Biochemist: The target is a STAS domain-containing protein from Streptomyces, possibly just one domain of it.

Target sequence: MTSSPNSPDQAWVLQVTIWAAPAADPQWKAQLNRLRTIASFDDTTKTWQARLGALDLDGLDMLQALLDAASAHGTRVRLDPAPVPEGWEGPVFTRGPDVAALLEAQADHRRPLGQLPLP

Starting minibinder, 74 residues: SNIEASEEFAMRLAVNISYLIIQELEKGTLSKREKRKYRRKLKILLKIYEEFVSLSTQDAREVKQVMEDLIAEL

What is the site like?

Structural biologist: It includes a strand region around target Val77 and Leu79, with Trp12 nearby, and helical surfaces around Leu60 and Leu102. Every structure and binding effect here is computed rather than measured. Each step changes the template, meaning the best binder so far.

Biochemist: Step one is K37H with I48L. Binder Lys37 touches target Leu57, and Ile48 touches target Leu63 and Leu67. What happens?

Structural biologist: Predicted binding is about the same, so the template stays. His37 only grazes Leu57, and Leu48 keeps just Leu67. New contacts elsewhere, including binder Leu13 against target Leu55, may compensate.

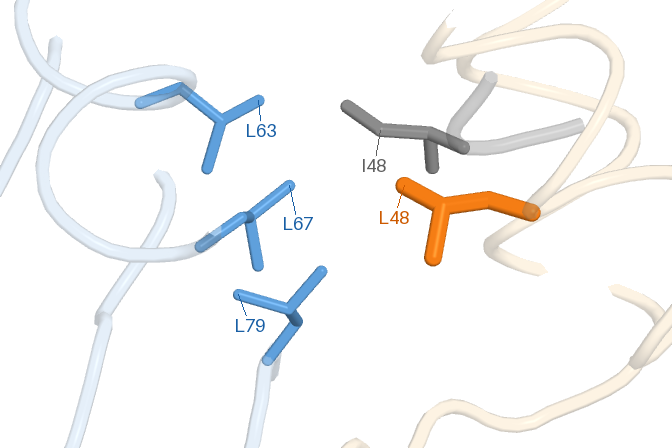
I48L near target Leu63, Leu67 and Leu79, with the old side chain gray, the new one orange and target residues blue. Each close-up shows one of several predicted models, with close polar atoms joined by dashes; the text goes by what most predictions agree on, which may be fewer bonds.

Biochemist: What about K41E and I48K, both in the second helix? Lys41 lies against target Leu57 and Leu60, and Ile48 against Leu63 and Leu67.

Structural biologist: The modelled interaction gets weaker. Neither replacement holds a stable contact. These leucines probably make poor neighbors for the new charges, though either change could be responsible.

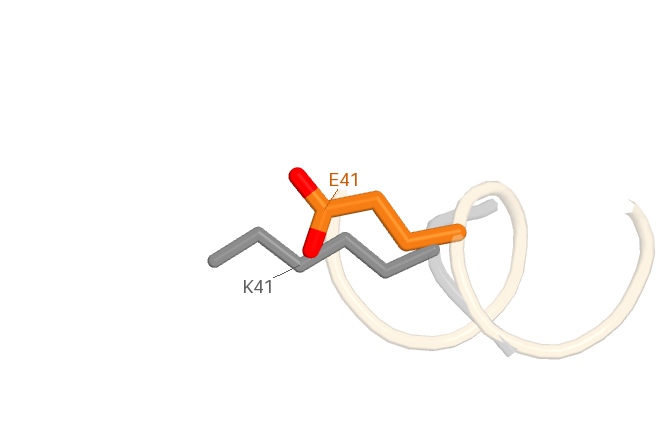
K41E, with the old binder overlaid on the new pose and no target residue close enough to draw.

Biochemist: Next come I3V and R12E. Ile3, in the opening loop, touches target Leu67 and Val77; Arg12, in the first helix, touches target Trp12.

Structural biologist: That scores level with the template. Val3 shifts to target Leu79, and Glu12 loses Trp12, suggesting that the arginine's contact is dispensable.

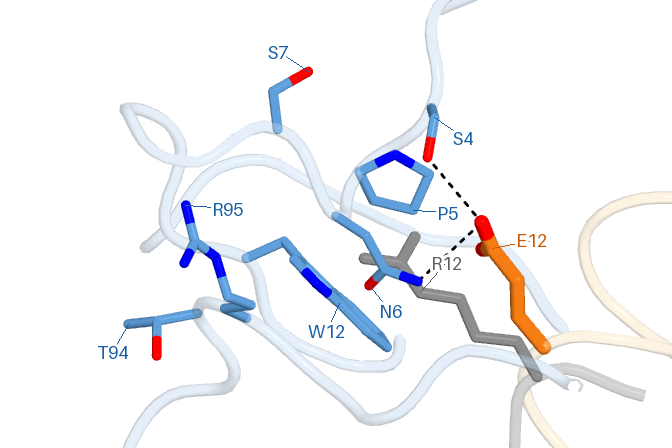
R12E with nearby target residues, including Trp12 and Arg95.

Biochemist: And F9L with L30A? Phe9, in the first helix, sits among target Trp12, Leu14, Leu79, Asp80 and Pro81. Loop residue Leu30 has no lasting target contact.

Structural biologist: Predicted affinity increases, and both changes enter the template. Leu9 keeps all five neighbors, while Ala30 stays off the interface. Binder Asn2 and Glu4 gain contacts, though Ile48 loses target Leu63. Leucine may fit this largely nonpolar patch more comfortably than a ring, but its effect isn't isolated.

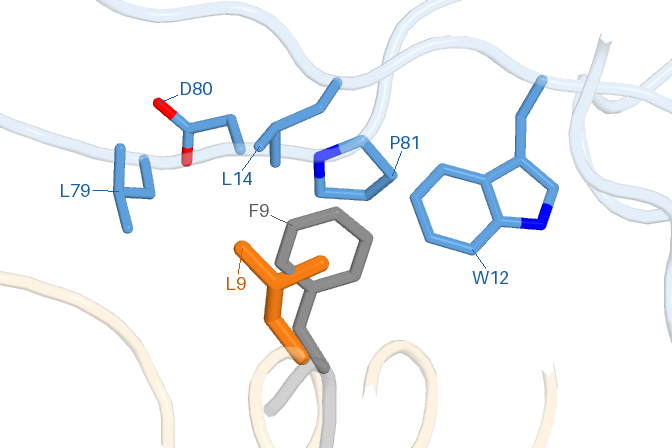
F9L among target Trp12, Leu14, Leu79, Asp80 and Pro81.

Biochemist: How do R40Y and E73Q fare? Arg40 forms a salt bridge with target Asp61, and Glu73, in the third helix, hydrogen-bonds to target His109.

Structural biologist: Predicted affinity is essentially unchanged, and neither is kept. Tyr40 loses the bridge, while Gln73 preserves the hydrogen bond, which apparently needs no charge.

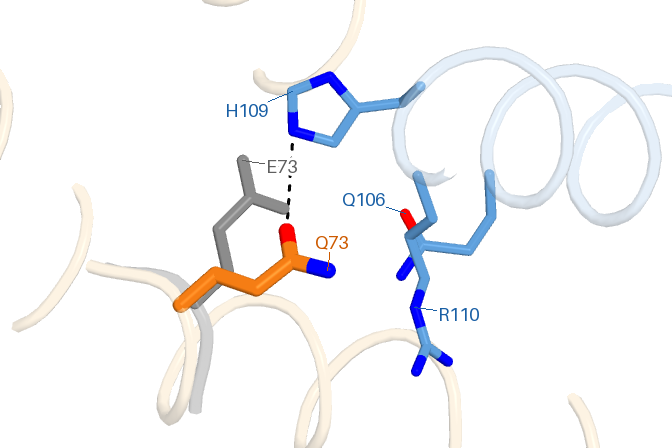
E73Q beside target Gln106, His109 and Arg110.

Biochemist: Then L9F and R12K? Leu9 occupies the patch between target Trp12 and Leu79, and Arg12 leans on that tryptophan.

Structural biologist: This scores below the template. Lys12 keeps Trp12, but Phe9 misses Leu79, and binder Asn2 loses its hydrogen bond to the backbone of target Ala70. That supports a preference for leucine, although the lysine could contribute.

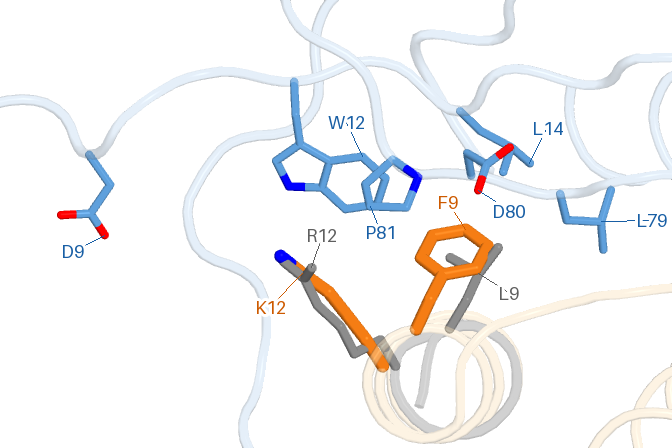
L9F and R12K near target residues including Trp12, Leu14 and Leu79.

Biochemist: What of L9W with N16K? Leu9 fills that same patch, while Asn16 only skims target Phe93 through Gly96.

Structural biologist: Predicted binding is weaker. Lys16 gains hydrogen bonds to target Thr94, but Trp9 retains only target Trp12 and Pro81, and binder Arg12 loses its contact. Tryptophan is probably too bulky to settle in.

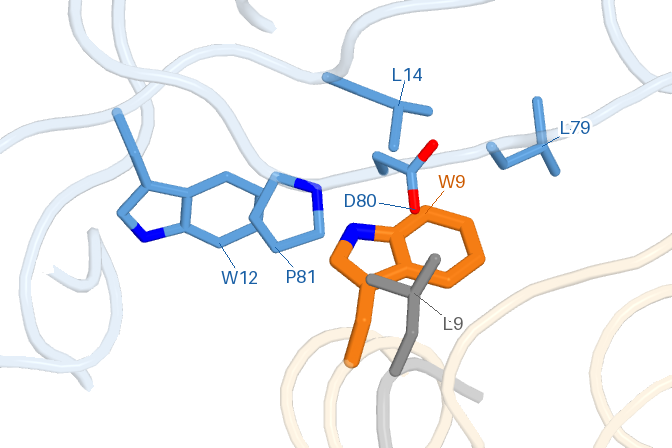
L9W with target Trp12, Leu14, Leu79, Asp80 and Pro81.

Biochemist: Now L9K and D59Y. Leu9 has its five neighbors, and Asp59, in the third helix, rests on target Val99.

Structural biologist: Predicted affinity decreases. Tyr59 adds target Leu103. Lys9 forms a salt bridge with target Asp80 but gives up Trp12, Leu14 and Leu79. A charge pair seems a poor substitute for that hydrophobic packing.

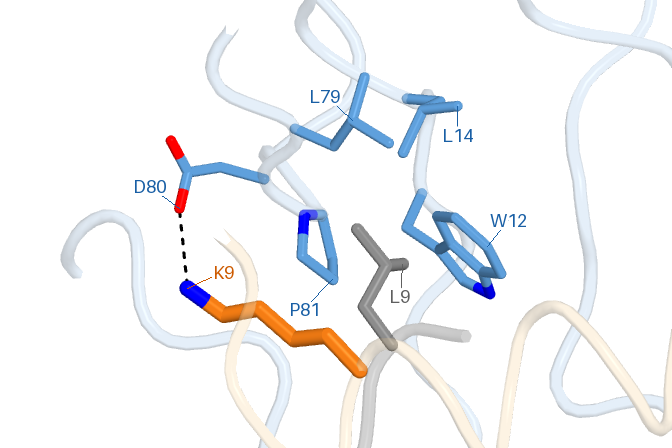
L9K amid target Trp12, Leu14, Leu79, Asp80 and Pro81.

Biochemist: What do Y19N and E26I do in the first helix? Tyr19 covers target Pro97, Leu102 and Ala105, and Glu26 hydrogen-bonds to target His109.

Structural biologist: The modelled interaction holds about steady, so the template stands. Asn19 keeps only Pro97, and Ile26 touches His109 without the bond. A new hydrogen bond from binder Asp69 to target Gln106 may offset those losses.

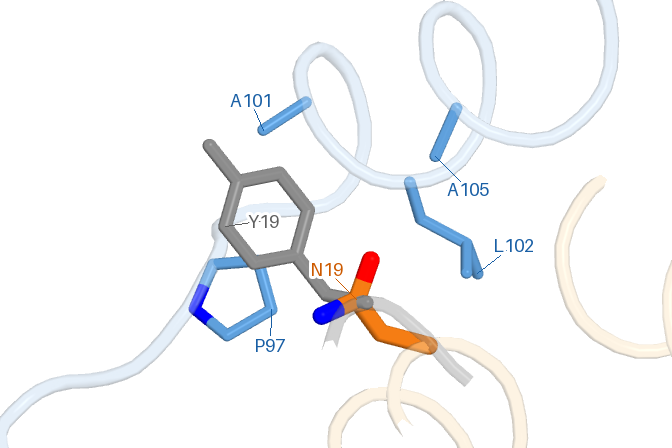
Y19N facing target Pro97, Ala101, Leu102 and Ala105.

Biochemist: Take E4D with V66M. Glu4 makes backbone hydrogen bonds with target Val77 and Leu79 and a salt bridge with Arg76. Val66 touches target Leu102 and Gln106.

Structural biologist: Predicted binding hardly moves. Asp4 keeps the backbone pairing and bridges to target Arg78 instead, while Met66 adds target Leu103. Either acid seems to suit this arginine-bearing strand.

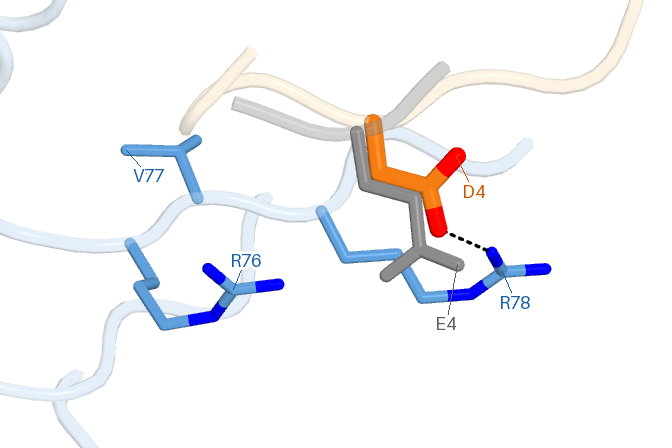
E4D alongside target Arg76, Val77 and Arg78.

Biochemist: And I44T with E73K? Ile44 contacts target Gln64, and Glu73 bonds to target His109.

Structural biologist: The pair scores much like the template. Thr44 merely brushes target Gln64 and Leu67, while Lys73 hydrogen-bonds to the His109 backbone. Binder position 73 appears to accept either charge.

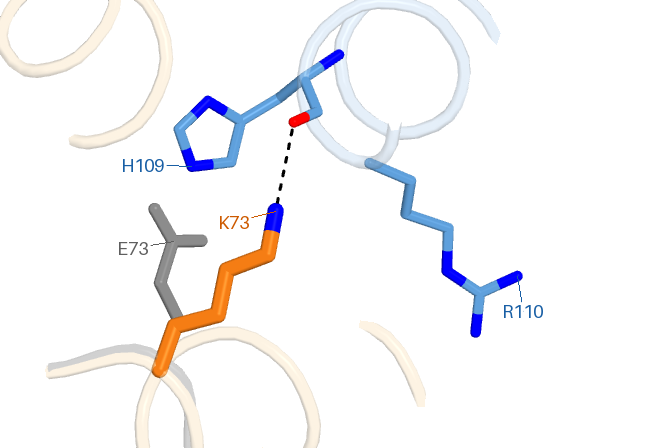
E73K near target His109 and Arg110, with the old binder overlaid on the new pose.

Biochemist: The next step pairs I22V with K37R. Ile22 meets target Ala105, Gln106 and His109, and Lys37 meets target Leu57.

Structural biologist: Predicted affinity stays similar, and neither carries forward. The shorter Val22 loses Gln106, while Arg37 adds salt bridges to target Asp58 and Asp61. The effects may cancel, or both may be small.

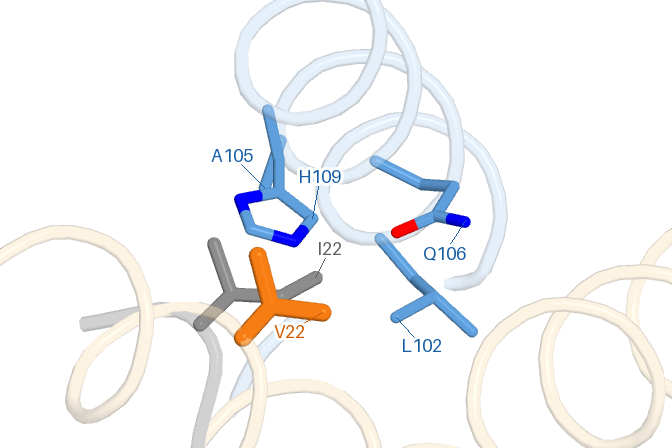
I22V against target Leu102, Ala105, Gln106 and His109.

Biochemist: What about L20E and K41G? Leu20, in the first helix, touches target Leu55; Lys41, in the second, touches target Leu57 and Leu60.

Structural biologist: The modelled interaction gets much stronger, and this becomes the template. Glu20 only grazes target Leu55 and Asp56, and Gly41 scarcely reaches Leu60, so their own contacts don't explain it. Elsewhere, binder Glu34 gains target Leu57, and binder Lys37 forms a salt bridge with target Asp61, while the opening loop sheds some contacts. Removing the long lysine may let the second helix sit differently, but neither change can be credited alone.

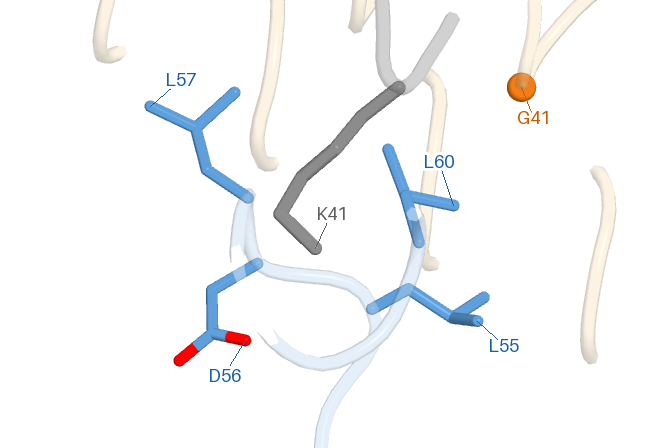
K41G opposite target Leu55, Asp56, Leu57 and Leu60.

Biochemist: From there, what follows L9W with E20Q? Leu9 still occupies its patch, and Glu20 skims target Leu55 and Asp56.

Structural biologist: Predicted binding is far weaker. Gln20 rests against Leu55, but Trp9 again loses target Leu14, Leu79 and Asp80. Binder Arg12 also leaves target Trp12, and binder Tyr38 leaves target Leu60. Excess bulk at position 9 is a likely cause, though losing the Glu20 charge may matter too.

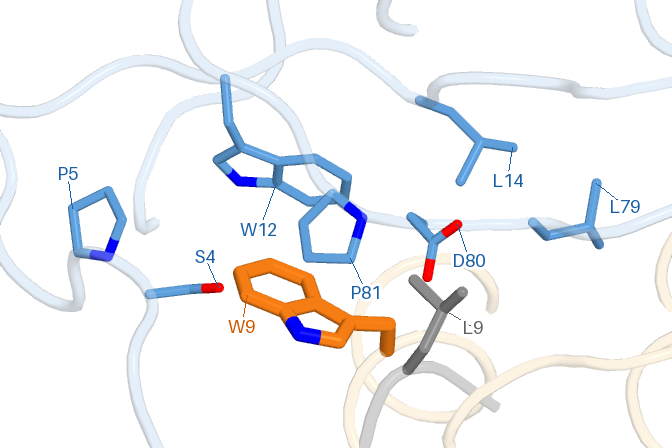
L9W surrounded by target residues including Trp12, Leu14, Leu79 and Pro81.

Biochemist: How about I3M and E4K? Ile3 now touches target Leu67 and Leu79, while Glu4 pairs with the target strand and bridges to its Arg78.

Structural biologist: They score below the template. Met3 keeps only Leu67. Lys4 retains the backbone bonds but loses the bridge, and binder Ile17 and Tyr38 lose target Leu60. A positive charge beside the target's arginines is plausibly unfavorable, though the lost packing could also count.

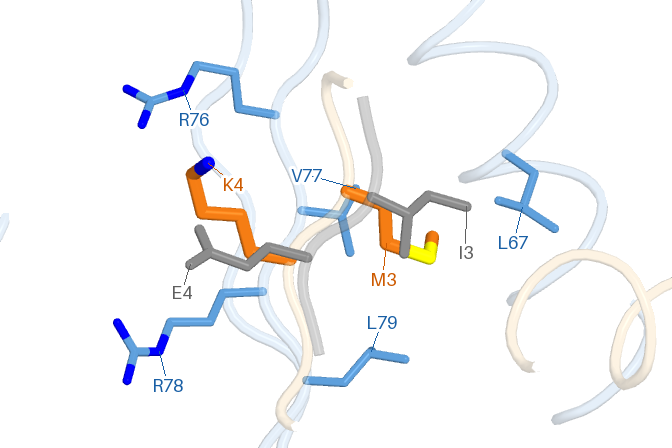
E4K and I3M beside target Leu67 and Arg76 through Leu79.

Biochemist: And D59V with E62Y? Asp59 lies on target Val99, and Glu62 on target Leu103.

Structural biologist: There is little difference in predicted affinity. Each replacement keeps the same partner, so extra hydrophobic character here seems to add little.

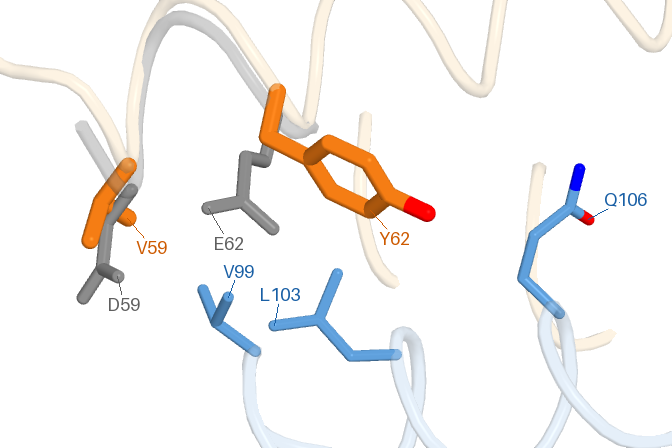
E62Y and D59V near target Val99, Leu103 and Gln106.

Biochemist: Consider R12N and E62M. Arg12 contacts target Trp12, and Glu62 contacts target Leu103.

Structural biologist: The modelled interaction is comparable to the template's. Asn12 loses the tryptophan, Met62 keeps Leu103, and binder Glu4 gains a bridge to target Arg76. Again, binder Arg12 looks replaceable.

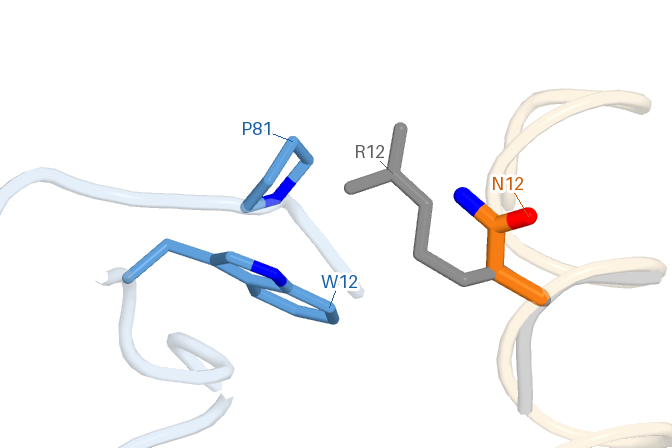
R12N with target Trp12 and Pro81.

Biochemist: What happens with I3V and E34D? Ile3 sits against target Leu67 and Leu79, and Glu34 against target Leu57.

Structural biologist: Predicted binding remains about even, leaving the template in place. Val3 trades Leu67 for target Val77, and Asp34 keeps Leu57. Shorter side chains of similar chemistry appear sufficient.

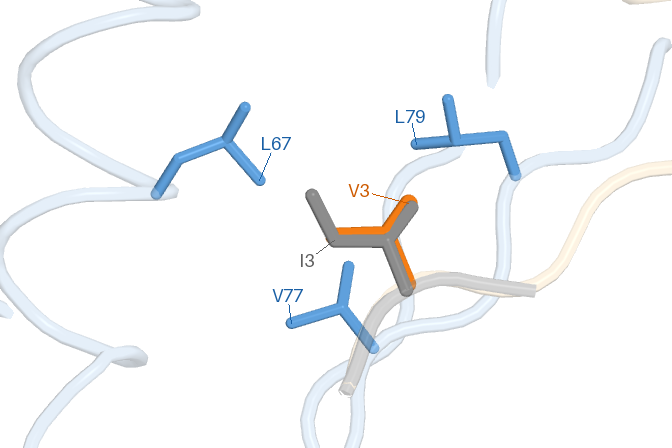
I3V among target Leu67, Val77 and Leu79.

Biochemist: Which design is best overall?

Structural biologist: The one carrying F9L, L20E, L30A and K41G. It scores far above the start, and its interface is predicted with confidence.

Final sequence: SNIEASEELAMRLAVNISYEIIQELEKGTASKREKRKYRRGLKILLKIYEEFVSLSTQDAREVKQVMEDLIAEL

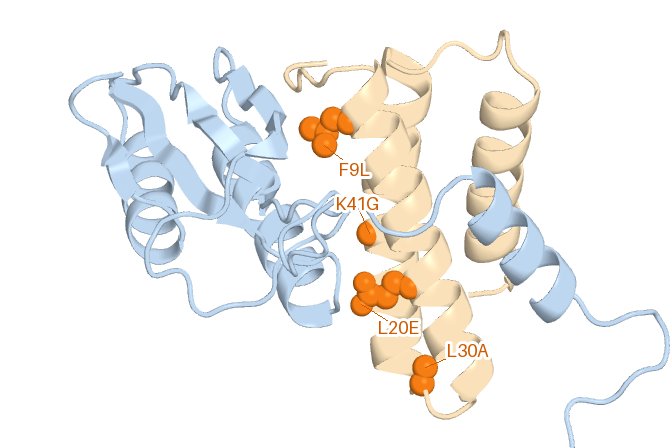
The whole final complex, with the target pale blue, the binder pale orange and side chains that differ from the start as orange spheres.

Biochemist: So what does this target want from a binder?

Structural biologist: The predictions favor leucine at binder position 9, against target Trp12, Leu14 and Leu79. They also favor an opening loop paired with the target strand, with isoleucine or valine at position 3 and an acid at 4. Binder Glu20 and Gly41 are favored as a pair, with Glu34, Lys37 and Tyr38 meeting the target helix around Leu57. Binder Val15, Tyr19, Ile22, Val63 and Val66 supply mostly nonpolar packing around target Leu102, while positions 12, 62 and 73 accept varied chemistry.

The changes all came in pairs, so individual preferences remain inferences. With that caution, the predictions argue against aromatic residues or lysine at binder position 9, methionine at 3 together with lysine at 4, and glutamate at 41 together with lysine at 48, facing the target's leucines.